# Fitting an antibody to a basic, helical surface

The surface our antibody covers is mostly helical and rich in positive charge, with lysines and arginines clustered near the target's C-terminus. Beside them lie a few acidic and hydrophobic side chains. The target is an RNase III domain-containing protein from a Candidatus Bathyarchaeota archaeon.

Target sequence: MMKLFPFVEKFRSLEEVMADHKLAALGDAFVNFVYSLALSKKENRPLGIRVKGSVLSKSLKAAELRGFLPSRIDSHAQADAAEALIVYAWMRNIISINEAISILSEADTATEAFTRLLRVIAERIKKKERKGLF

Starting antibody Fv: VH: DVQLKQSGSSLVQPSQSLSVTCTVSGFSLTSYGVHWVRQSPGKGLEWLGVIFSFSYAMYNAAFISRLSITKDNSKSQVFFKMNSLQARDTAIYYCARGAGDGVSDEGMAYWGQGTSVTVSS VL: DIQVTQTPSSLSASLGGKVTITCKTSQDIEGFLAWYQHKPGKGPRLLIHYADELQPGIPSRFSGSGSGRDYSFSISNLEPEDIATYYCLQDYQTNTFGGGTKLEIK

The two are predicted to dock like this:
């Protein structure tokens, strides 16, 4: 079975994923789309929304993922890191769109929603890393 | 000395709810998730769900409409509740903790003693 | 959802012999498959995780192998205490038990 995104196989560490600006740009589109779907499910009506960078940077901190980033990076770079990580996880089949929608729609706030999503993703990636499967 | 101790056996009438408390020691619920599994006489083992260390629960799709897993970190207790029980829900219900360092599950290595649940007509 | 098909559903074998149980999954699970022993009146016991890694205290006559969608579990030098039902579990995404294999020795 051919893979849709063979370019994701080039990444060798979480640090590489979270620092890739092109992956972050793709992640911006993905995160806004999936969060809009989650809110549409929660409210039972079509909704389009953009996720604030401050939500993503706070969620990355709350998920305890800042340790994979260089010291002294700003909140914009932290938001990009979260976006890159989330879309990377989807492309690697670590998380499905349906699962992401469910996780994101169950929380009371956007920050809590993305914290939960990031924690599930991180747990699955660490499980793979321990077996040398990054 | 990781331990998971479950509340005792239950006799439940059809359509009523089951509640089981799993009290843990030797580890913190803020560091480890806790799984729920049942063994029925005809179906063997079924995974029911997990509550993660960060207090998010995920469920087997077949049970999601009638199952709730919650916890109290300060009391080291996990609460399993299943509604609308029928005869087919007669089983031994277990709580379990994964192996490893608490960051990821690496197989369910630590098990409670089980709670025998009989649903009678 | 990841489906798990375990075969056979039951086995009969002689003391000192060897048995092999298989699990097939509906998708590649990258080795994230565990094997459990379950005896009446006792809780399940984790034998093997990540396809082939024995848990501490488990005898080396238990072994696992496989990759992708195809996994095997073997018990060599069968002993009376090995009478049990054996289950595989995929833990790649959520958790799914196989249907089980009841082992009888005779």
């Amino acid at each position: 079975m051919m893979k849709l995104f063979p370019f994701v196989e080039k990444f060798r560490s979480l640090e590489e994923v979270m620092a890739d600006h092109k992956l972050a740009a793709l992640g911006d589109a993905f995160v806004n789309f999936v969060y809009s779907l989650a809110l549409s499910k929660k409210e039972n009506r079509p909704l389009g929304i953009r996720v604030k960078g401050s939500v993503l940077s706070k969620s990355l901190k709350a998920a305890e993922l800042r340790g994979f980033l260089p010291s002294r990076i700003d909140s914009h770079a932290q938001a990009d890191a979260a976006e890159a990580l989330i879309v990377y996880a989807w492309m690697r089949n670590i998380i499905s769109i349906n699962e992401a929608i469910s996780i994101l729609s169950e929380a009371d706030t956007a920050t809590e929603a993305f914290t939960r999503l990031l924690r599930v993703i991180a747990e699955r990636i660490k499980k793979k890393e321990r077996k040398g499967l990054f | 000395d990781v331990q998971l101790k479950q509340s005792g056996s239950s006799l439940v009438q059809p359509s009523q709810s089951l509640s089981v408390t799993c009290t843990v020691s030797g580890f913190s619920l803020t560091s480890y998730g806790v799984h729920w599994v049942r063994q029925s006489p005809g179906k063997g083992l079924e995974w029911l769900g997990v509550i993660f260390s960060f207090s998010y629960a995920m469920y087997n799709a077949a049970f999601i409409s009638r199952l709730s897993i919650t916890k109290d970190n300060s009391k080291s207790q996990v609460f399993f509740k299943m509604n609308s029980l029928q005869a087919r829900d007669t089983a031994i219900y277990y709580c379990a903790r994964g192996a490893g360092d608490g960051v990821s599950d690496e197989g369910m290595a630590y098990w409670g003693q089980g709670t025998s649940v009989t649903v009678s007509s | 959802d990841i489906q798990v098909t375990q075969t056979p559903s039951s086995l009969s074998a002689s003391l000192g012999g060897k048995v092999t149980i298989t699990c097939k999954t509906s998708q590649d699970i990258e080795g994230f498959l565990a094997w459990y022993q379950h005896k009446p009146g006792k809780g399940p016991r984790l034998l093997i995780h990540y396809a082939d890694e024995l848990q501490p205290g488990i005898p080396s006559r238990f072994s696992g192998s496989g990759s992708g969608r195809d996994y095997s579990f073997s018990i060599s030098n069968l002993e009376p205490e090995d009478i049990a039902t054996y289950y595989c579990l995929q833990d790649y995404q959520t958790n799914t038990f196989g249907g089980g294999t009841k082992l009888e020795i005779k």

Binder residues carry H: for the heavy chain or L: for the light chain, and target residues have no prefix. Numbering is sequential along each chain. Every structure and binding effect here is a computed estimate, untested by experiment.

At the start, the aromatics of CDR-H2 rest against I103, R116, R119, V120 and E123, while CDR-H3 reaches R130. The light chain meets K127, K128, K131 and L133, along with the backbone of N93.

## 1. L:F32Y and L:Y92W

Together, L:F32Y and L:Y92W underperform the starting design by a wide margin in silico, and we set them aside. L:F32 originally lies against K127, K128, K131 and L133, while L:Y92 hydrogen-bonds to K128. The variant yields no reliable pose. Both replacements add bulk near K128, so crowding is plausible, but we cannot say which is responsible.

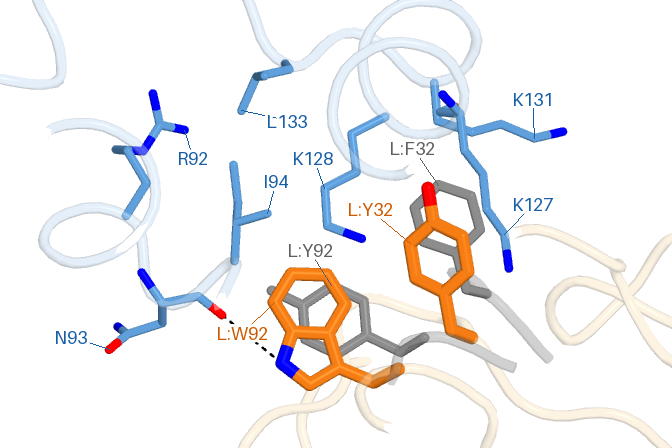
L:F32Y and L:Y92W near K127, K128, K131 and L133, with old side chains gray, new ones orange and target residues blue. Only one of the repeated predictions is pictured each time, with dashes for its possible hydrogen bonds; only those that persist from model to model count as bonds in the text.

## 2. L:E30Q and L:D91W

Combining L:E30Q with L:D91W is predicted to be very harmful, so the starting design stays. The original acids form salt bridges, L:E30 with K128 and L:D91 with K127. With both charges gone and a large ring added, the model cannot place the antibody with confidence. Lost attraction and excess bulk are both possible causes.

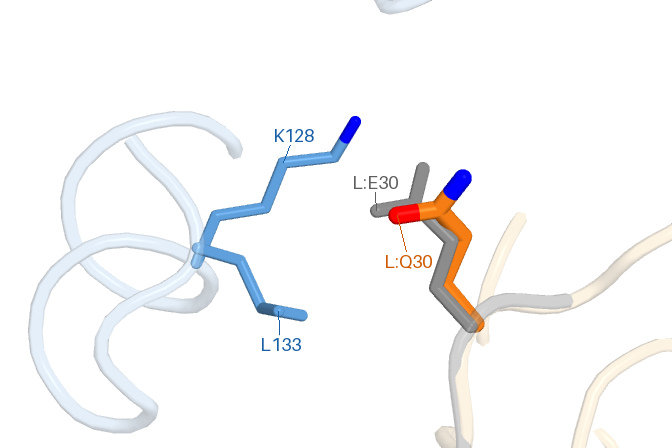
L:E30Q beside K128 and L133, with the variant laid onto the earlier pose.

## 3. H:Y56E

H:Y56E badly underperforms the starting design in silico and is dropped. The tyrosine in CDR-H2 covers I103, R116 and V120 and hydrogen-bonds to E106. No dependable pose emerges for the variant. Glutamate probably suits this spot poorly because it offers little hydrophobic surface and brings a negative charge toward E106.

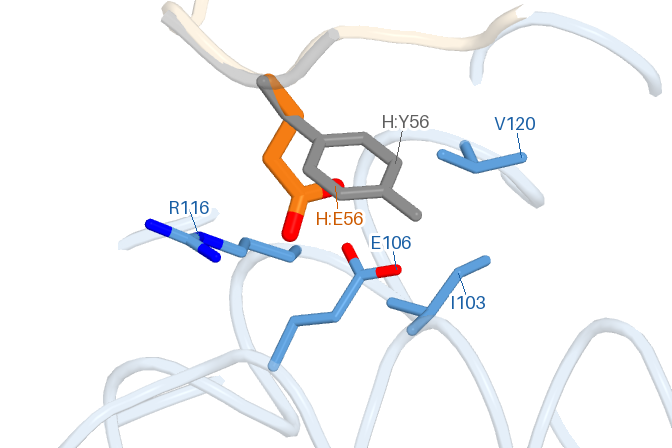
H:Y56E among I103, E106, R116 and V120, with the variant laid onto the earlier pose.

## 4. H:G100N and H:E106D

The CDR-H3 pair H:G100N and H:E106D outperforms the starting design in silico and becomes the best design so far. Where glycine had no steady contact, asparagine grazes R130. The shorter acid at H:106 switches its salt bridge from R130 to K131.

Elsewhere, H:V103 meets E123 and L:Y92 gains a backbone hydrogen bond to K127, while L:D91 loses its salt bridge. The benefit may come from this broader resettling, and neither replacement can claim it alone.

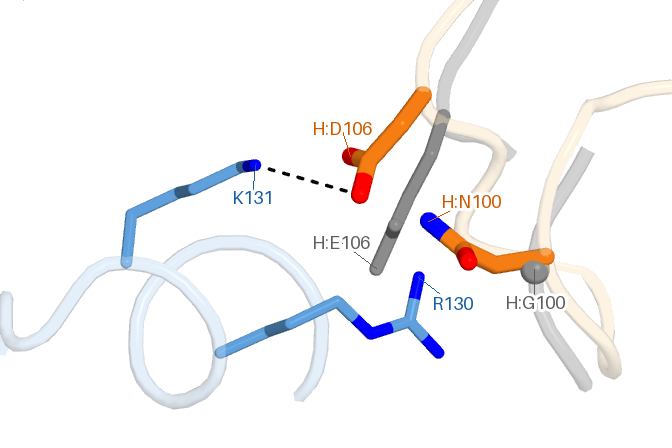
H:E106D and H:G100N beside R130 and K131.

## 5. L:Q93W

L:Q93W is predicted to be helpful, and we carry it forward. The glutamine in CDR-L3 hydrogen-bonds to the backbone of target N93 and I94 and leans on I94 and R124. Tryptophan keeps the bond to N93 and the packing, and extends to K128. Its broad ring likely suits the long aliphatic stems of arginine and lysine, while its NH can still donate a hydrogen bond.

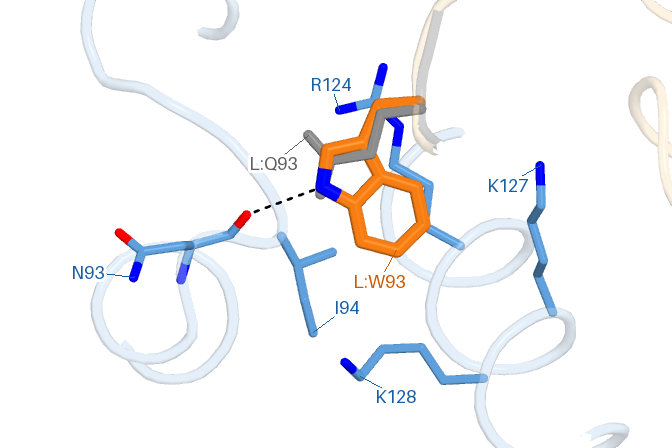
L:Q93W among target N93, I94, R124, K127 and K128.

## 6. L:D91L

With L:D91L, the variant heavily underperforms the best design so far in silico, and the aspartate stays. Both side chains allow the same backbone hydrogen bond to K127. Elsewhere, H:D106 gains a salt bridge to R130 and H:Y56 loses packing against E106. These contacts hardly explain so large a drop. Perhaps the acid helps through longer-range attraction or by shaping the loop.

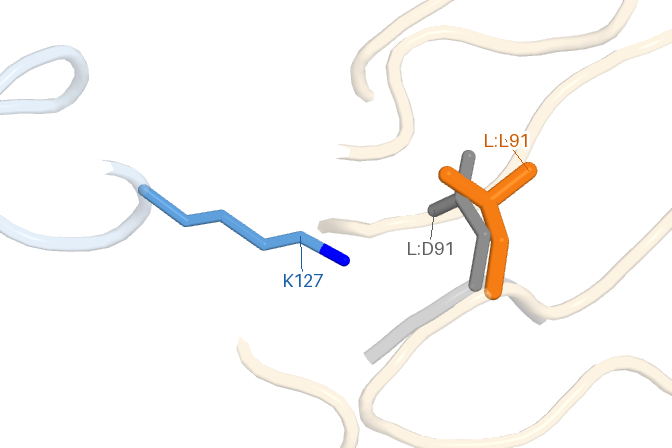
L:D91L beside K127.

## 7. H:D101K, H:G102E, H:D105I and L:W93N

The combination of H:D101K, H:G102E, H:D105I and L:W93N outperforms the best design so far in silico, and all four go forward. H:101 gives up salt bridges to K126 and R130, while the new H:E102 pairs with K126. H:105 exchanges salt bridges to K127 and R130 for a backbone hydrogen bond to K127, and neighboring H:V103 settles against K126 and K127. The smaller L:N93 contacts only R124.

CDR-H3 thus loses negative charge against a basic surface, yet the prediction improves. Placement may matter more than net charge, although we cannot separate the four effects here.

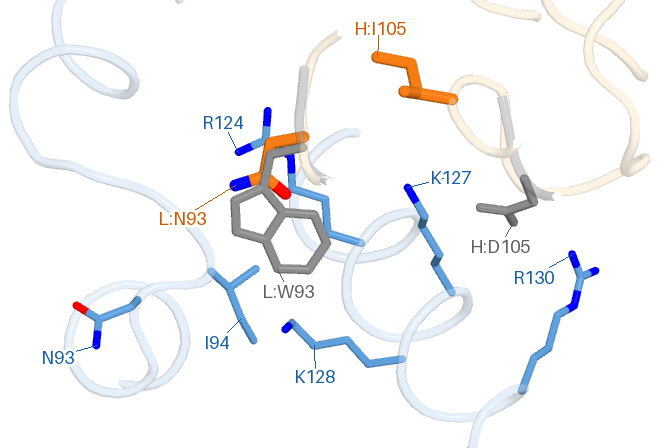
L:W93N and H:D105I with target N93, I94, R124, K127, K128 and R130.

## 8. H:V103G, L:F32L, L:Y92E and L:N93Q

Taken together, H:V103G, L:F32L, L:Y92E and L:N93Q are predicted to be strongly harmful, and none is kept. Glycine loses the valine's packing on K126 and K127. Leucine at L:32 still touches K127 but no longer reaches K131 or L133. L:E92 makes a salt bridge to K128, and L:Q93 bonds to the backbone of target N93. Those new polar contacts may be too little to repay the lost packing.

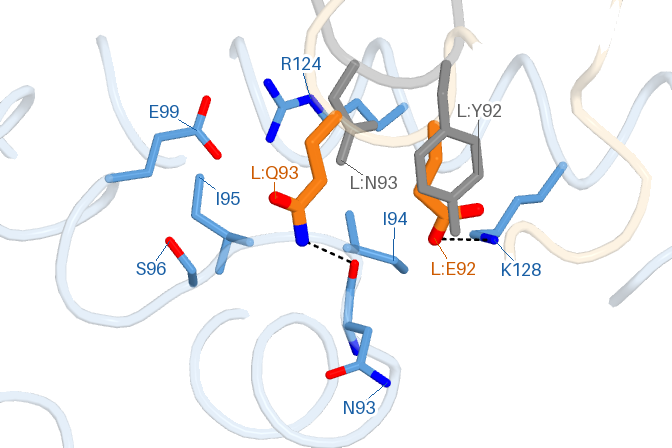
L:N93Q and L:Y92E near target N93, I94, R124 and K128.

## 9. H:E102Y and L:N93D

H:E102Y with L:N93D falls far short of the best design so far in silico and is discarded. The first replacement removes the acid paired with K126, and the second puts a charge where asparagine rests against R124. The pose becomes too uncertain to interpret. Losing the K126 partner is one possible cause, but either replacement could be at fault.

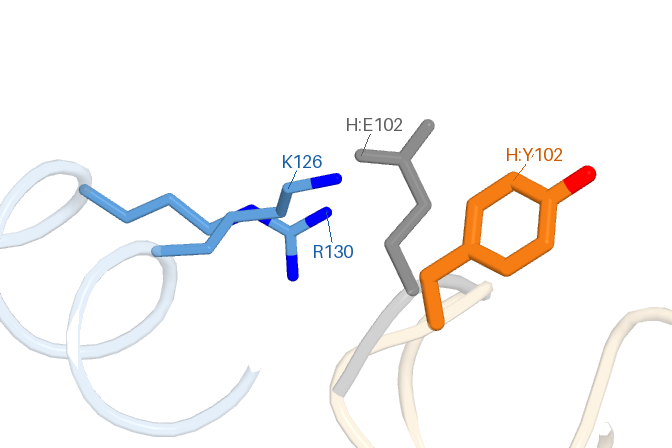
H:E102Y near K126 and R130, with the variant laid onto the earlier pose.

## 10. L:N93W

Restoring tryptophan through L:N93W is predicted to be helpful, giving a new best design so far. Whereas asparagine reaches only R124, the ring spans I94, R124 and K128 and hydrogen-bonds to the backbone of target N93. Tryptophan has now outperformed both glutamine and asparagine in direct comparisons. This also suggests that the gain in variant 7 came from the heavy-chain replacements as a group.

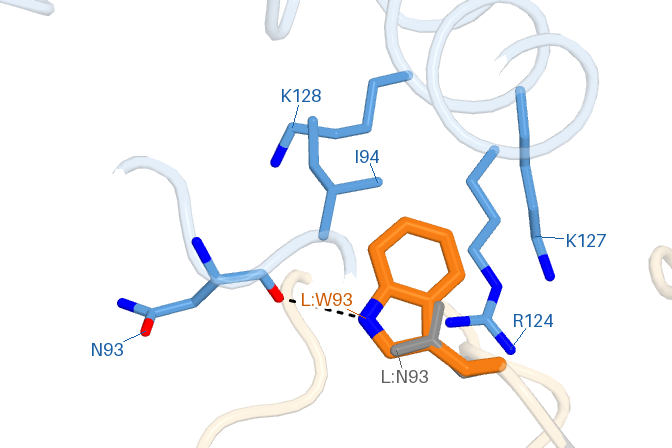
L:N93W among target N93, I94, R124, K127 and K128.

## 11. H:M58R

For H:M58R, the prediction is severe harm, so we keep methionine. It only brushes E99 and R124, whereas arginine forms salt bridges with E99 and E106 and a hydrogen bond to S102. However, H:F54 loses V120, and both L:E30 and L:F32 lose L133. Satisfying the arginine may pull the antibody away from more valuable hydrophobic contacts.

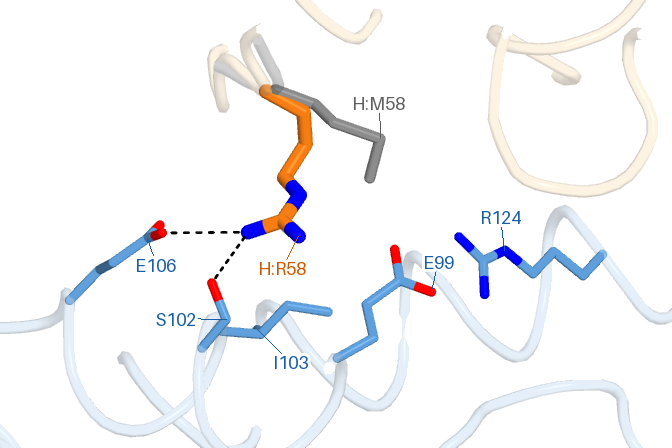
H:M58R with E99, S102, I103, E106 and R124.

## 12. H:F54V

H:F54V underperforms the best design so far in silico and is not retained. Phenylalanine stretches across R119, V120 and E123, but valine reaches only R119. H:S53 gains a hydrogen bond to E123 as H:Y56 loses its bond to E106. Hydrophobic character alone seems insufficient here, since covering this stretch of helix takes reach.

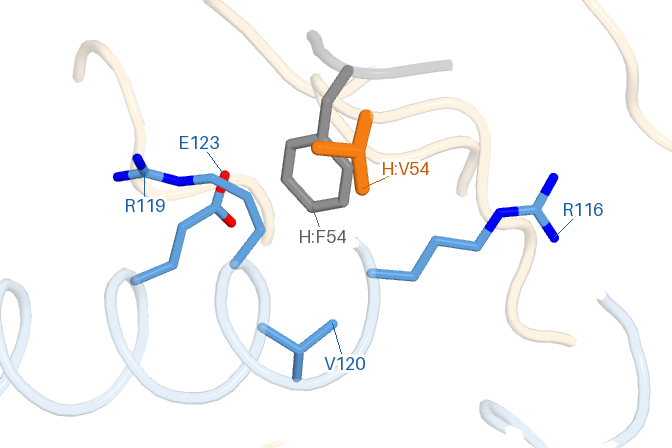
H:F54V beside R116, R119, V120 and E123.

## 13. L:E30V

L:E30V is predicted to do great harm, and the glutamate remains. In CDR-L1 it pairs with K128 and lies against L133, while valine finds no stable contact. The pose shifts, and across the interface H:Y56 loses its hydrogen bond to E106 and its packing on R116. This acid may help hold the whole antibody in register, which also fits variant 2.

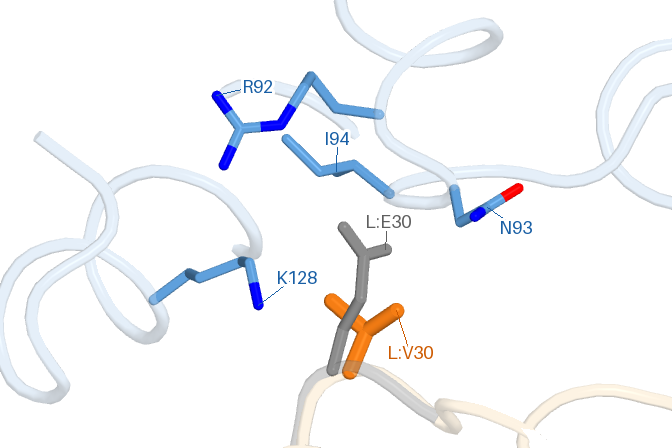
L:E30V with R92, N93, I94 and K128, with the old binder laid onto the new pose.

## 14. H:F52Y and H:F54L

In silico, H:F52Y plus H:F54L greatly underperforms the best design so far, so both phenylalanines stay. H:F52 rests on E123, next to H:F54 and its broader footprint on the helix. The variant has no trustworthy pose. Losing the ring at H:54 would fit the valine result, but the added hydroxyl at H:52 may also contribute.

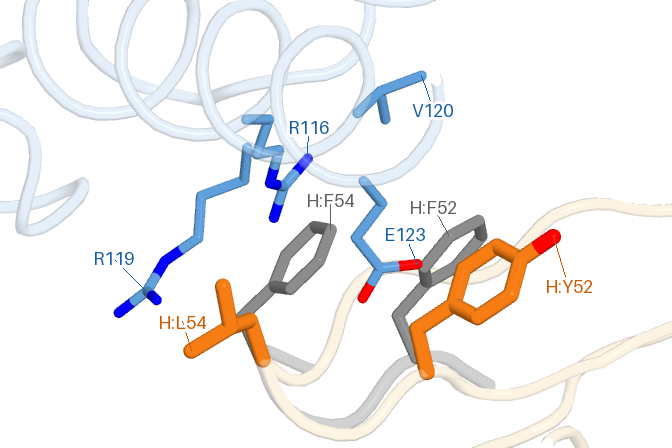
H:F54L and H:F52Y near R116, R119, V120 and E123, with the variant laid onto the earlier pose.

## 15. H:E102K, L:F32Y, L:Y50Q and L:Y92I

The set H:E102K, L:F32Y, L:Y50Q and L:Y92I is predicted to be highly harmful and is left behind. Lysine at H:102 removes the salt bridge to K126 and puts like charges close together. L:Y32 gains a hydrogen bond to the K127 backbone but loses L133. L:Q50 still meets K131, and L:I92 keeps the backbone bond to K127, while L:E53 loses its salt bridge to K131. Broken charge pairs and an uncovered L133 are plausible causes, though none is isolated.

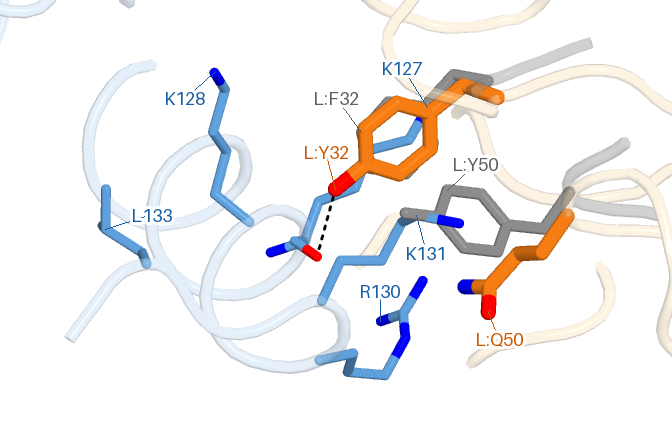
L:F32Y and L:Y50Q with K127, K128, R130, K131 and L133.

## 16. H:S53M

H:S53M is predicted to be harmless, roughly matching the best design so far without displacing it. Serine makes only a glancing contact with E123, and methionine packs against it. Meanwhile H:Y56 loses its hydrogen bond to E106, so the two changes may cancel.

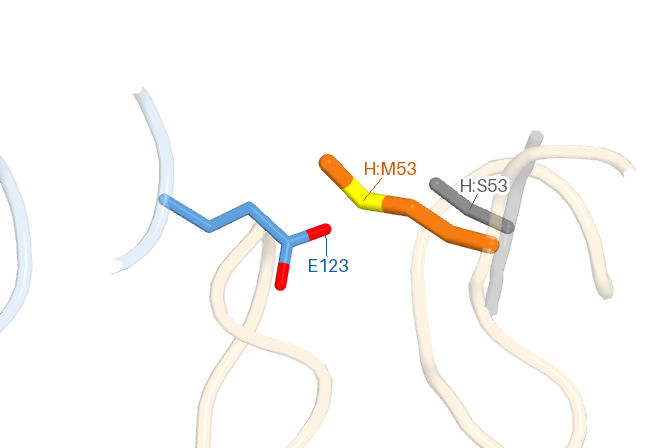
H:S53M beside E123.

## What this target wants

The best design overall is variant 10, which far outperforms the start in silico and has a confidently modeled interface. It carries H:G100N, H:D101K, H:G102E, H:D105I, H:E106D and L:Q93W.

Final antibody Fv: VH: DVQLKQSGSSLVQPSQSLSVTCTVSGFSLTSYGVHWVRQSPGKGLEWLGVIFSFSYAMYNAAFISRLSITKDNSKSQVFFKMNSLQARDTAIYYCARGANKEVSIDGMAYWGQGTSVTVSS VL: DIQVTQTPSSLSASLGGKVTITCKTSQDIEGFLAWYQHKPGKGPRLLIHYADELQPGIPSRFSGSGSGRDYSFSISNLEPEDIATYYCLQDYWTNTFGGGTKLEIK

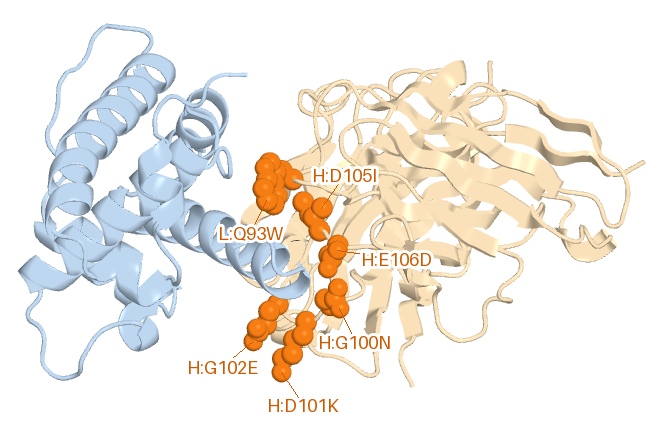
The final complex, with the target pale blue, the binder pale orange and side chains that differ from the start as orange spheres.

The predictions favor broad aromatic side chains at the main packing sites. Single replacements support H:Y56 over I103, R116 and V120, with its hydroxyl toward E106; H:F54 across R119, V120 and E123; and L:W93 against I94, R124 and K128. L:F32 on K127, K131 and L133 and H:V103 on K126 and K127 also look useful, though they were changed only in combinations.

The models also favor well-placed acids. The clearest cases are L:E30, paired with K128, and L:D91, whose role is less obvious. In the final model, H:E102 pairs with K126, H:D106 with R130 and L:E53 with K131, while H:I105, L:D91 and L:Y92 make backbone hydrogen bonds with K127.

The predictions argue against shrinking those aromatics, replacing L:E30 or L:D91 with hydrophobic residues, and adding salt bridges at the expense of packing on V120 and L133. Even on this basic surface, they favor charge only where it fits alongside the packing.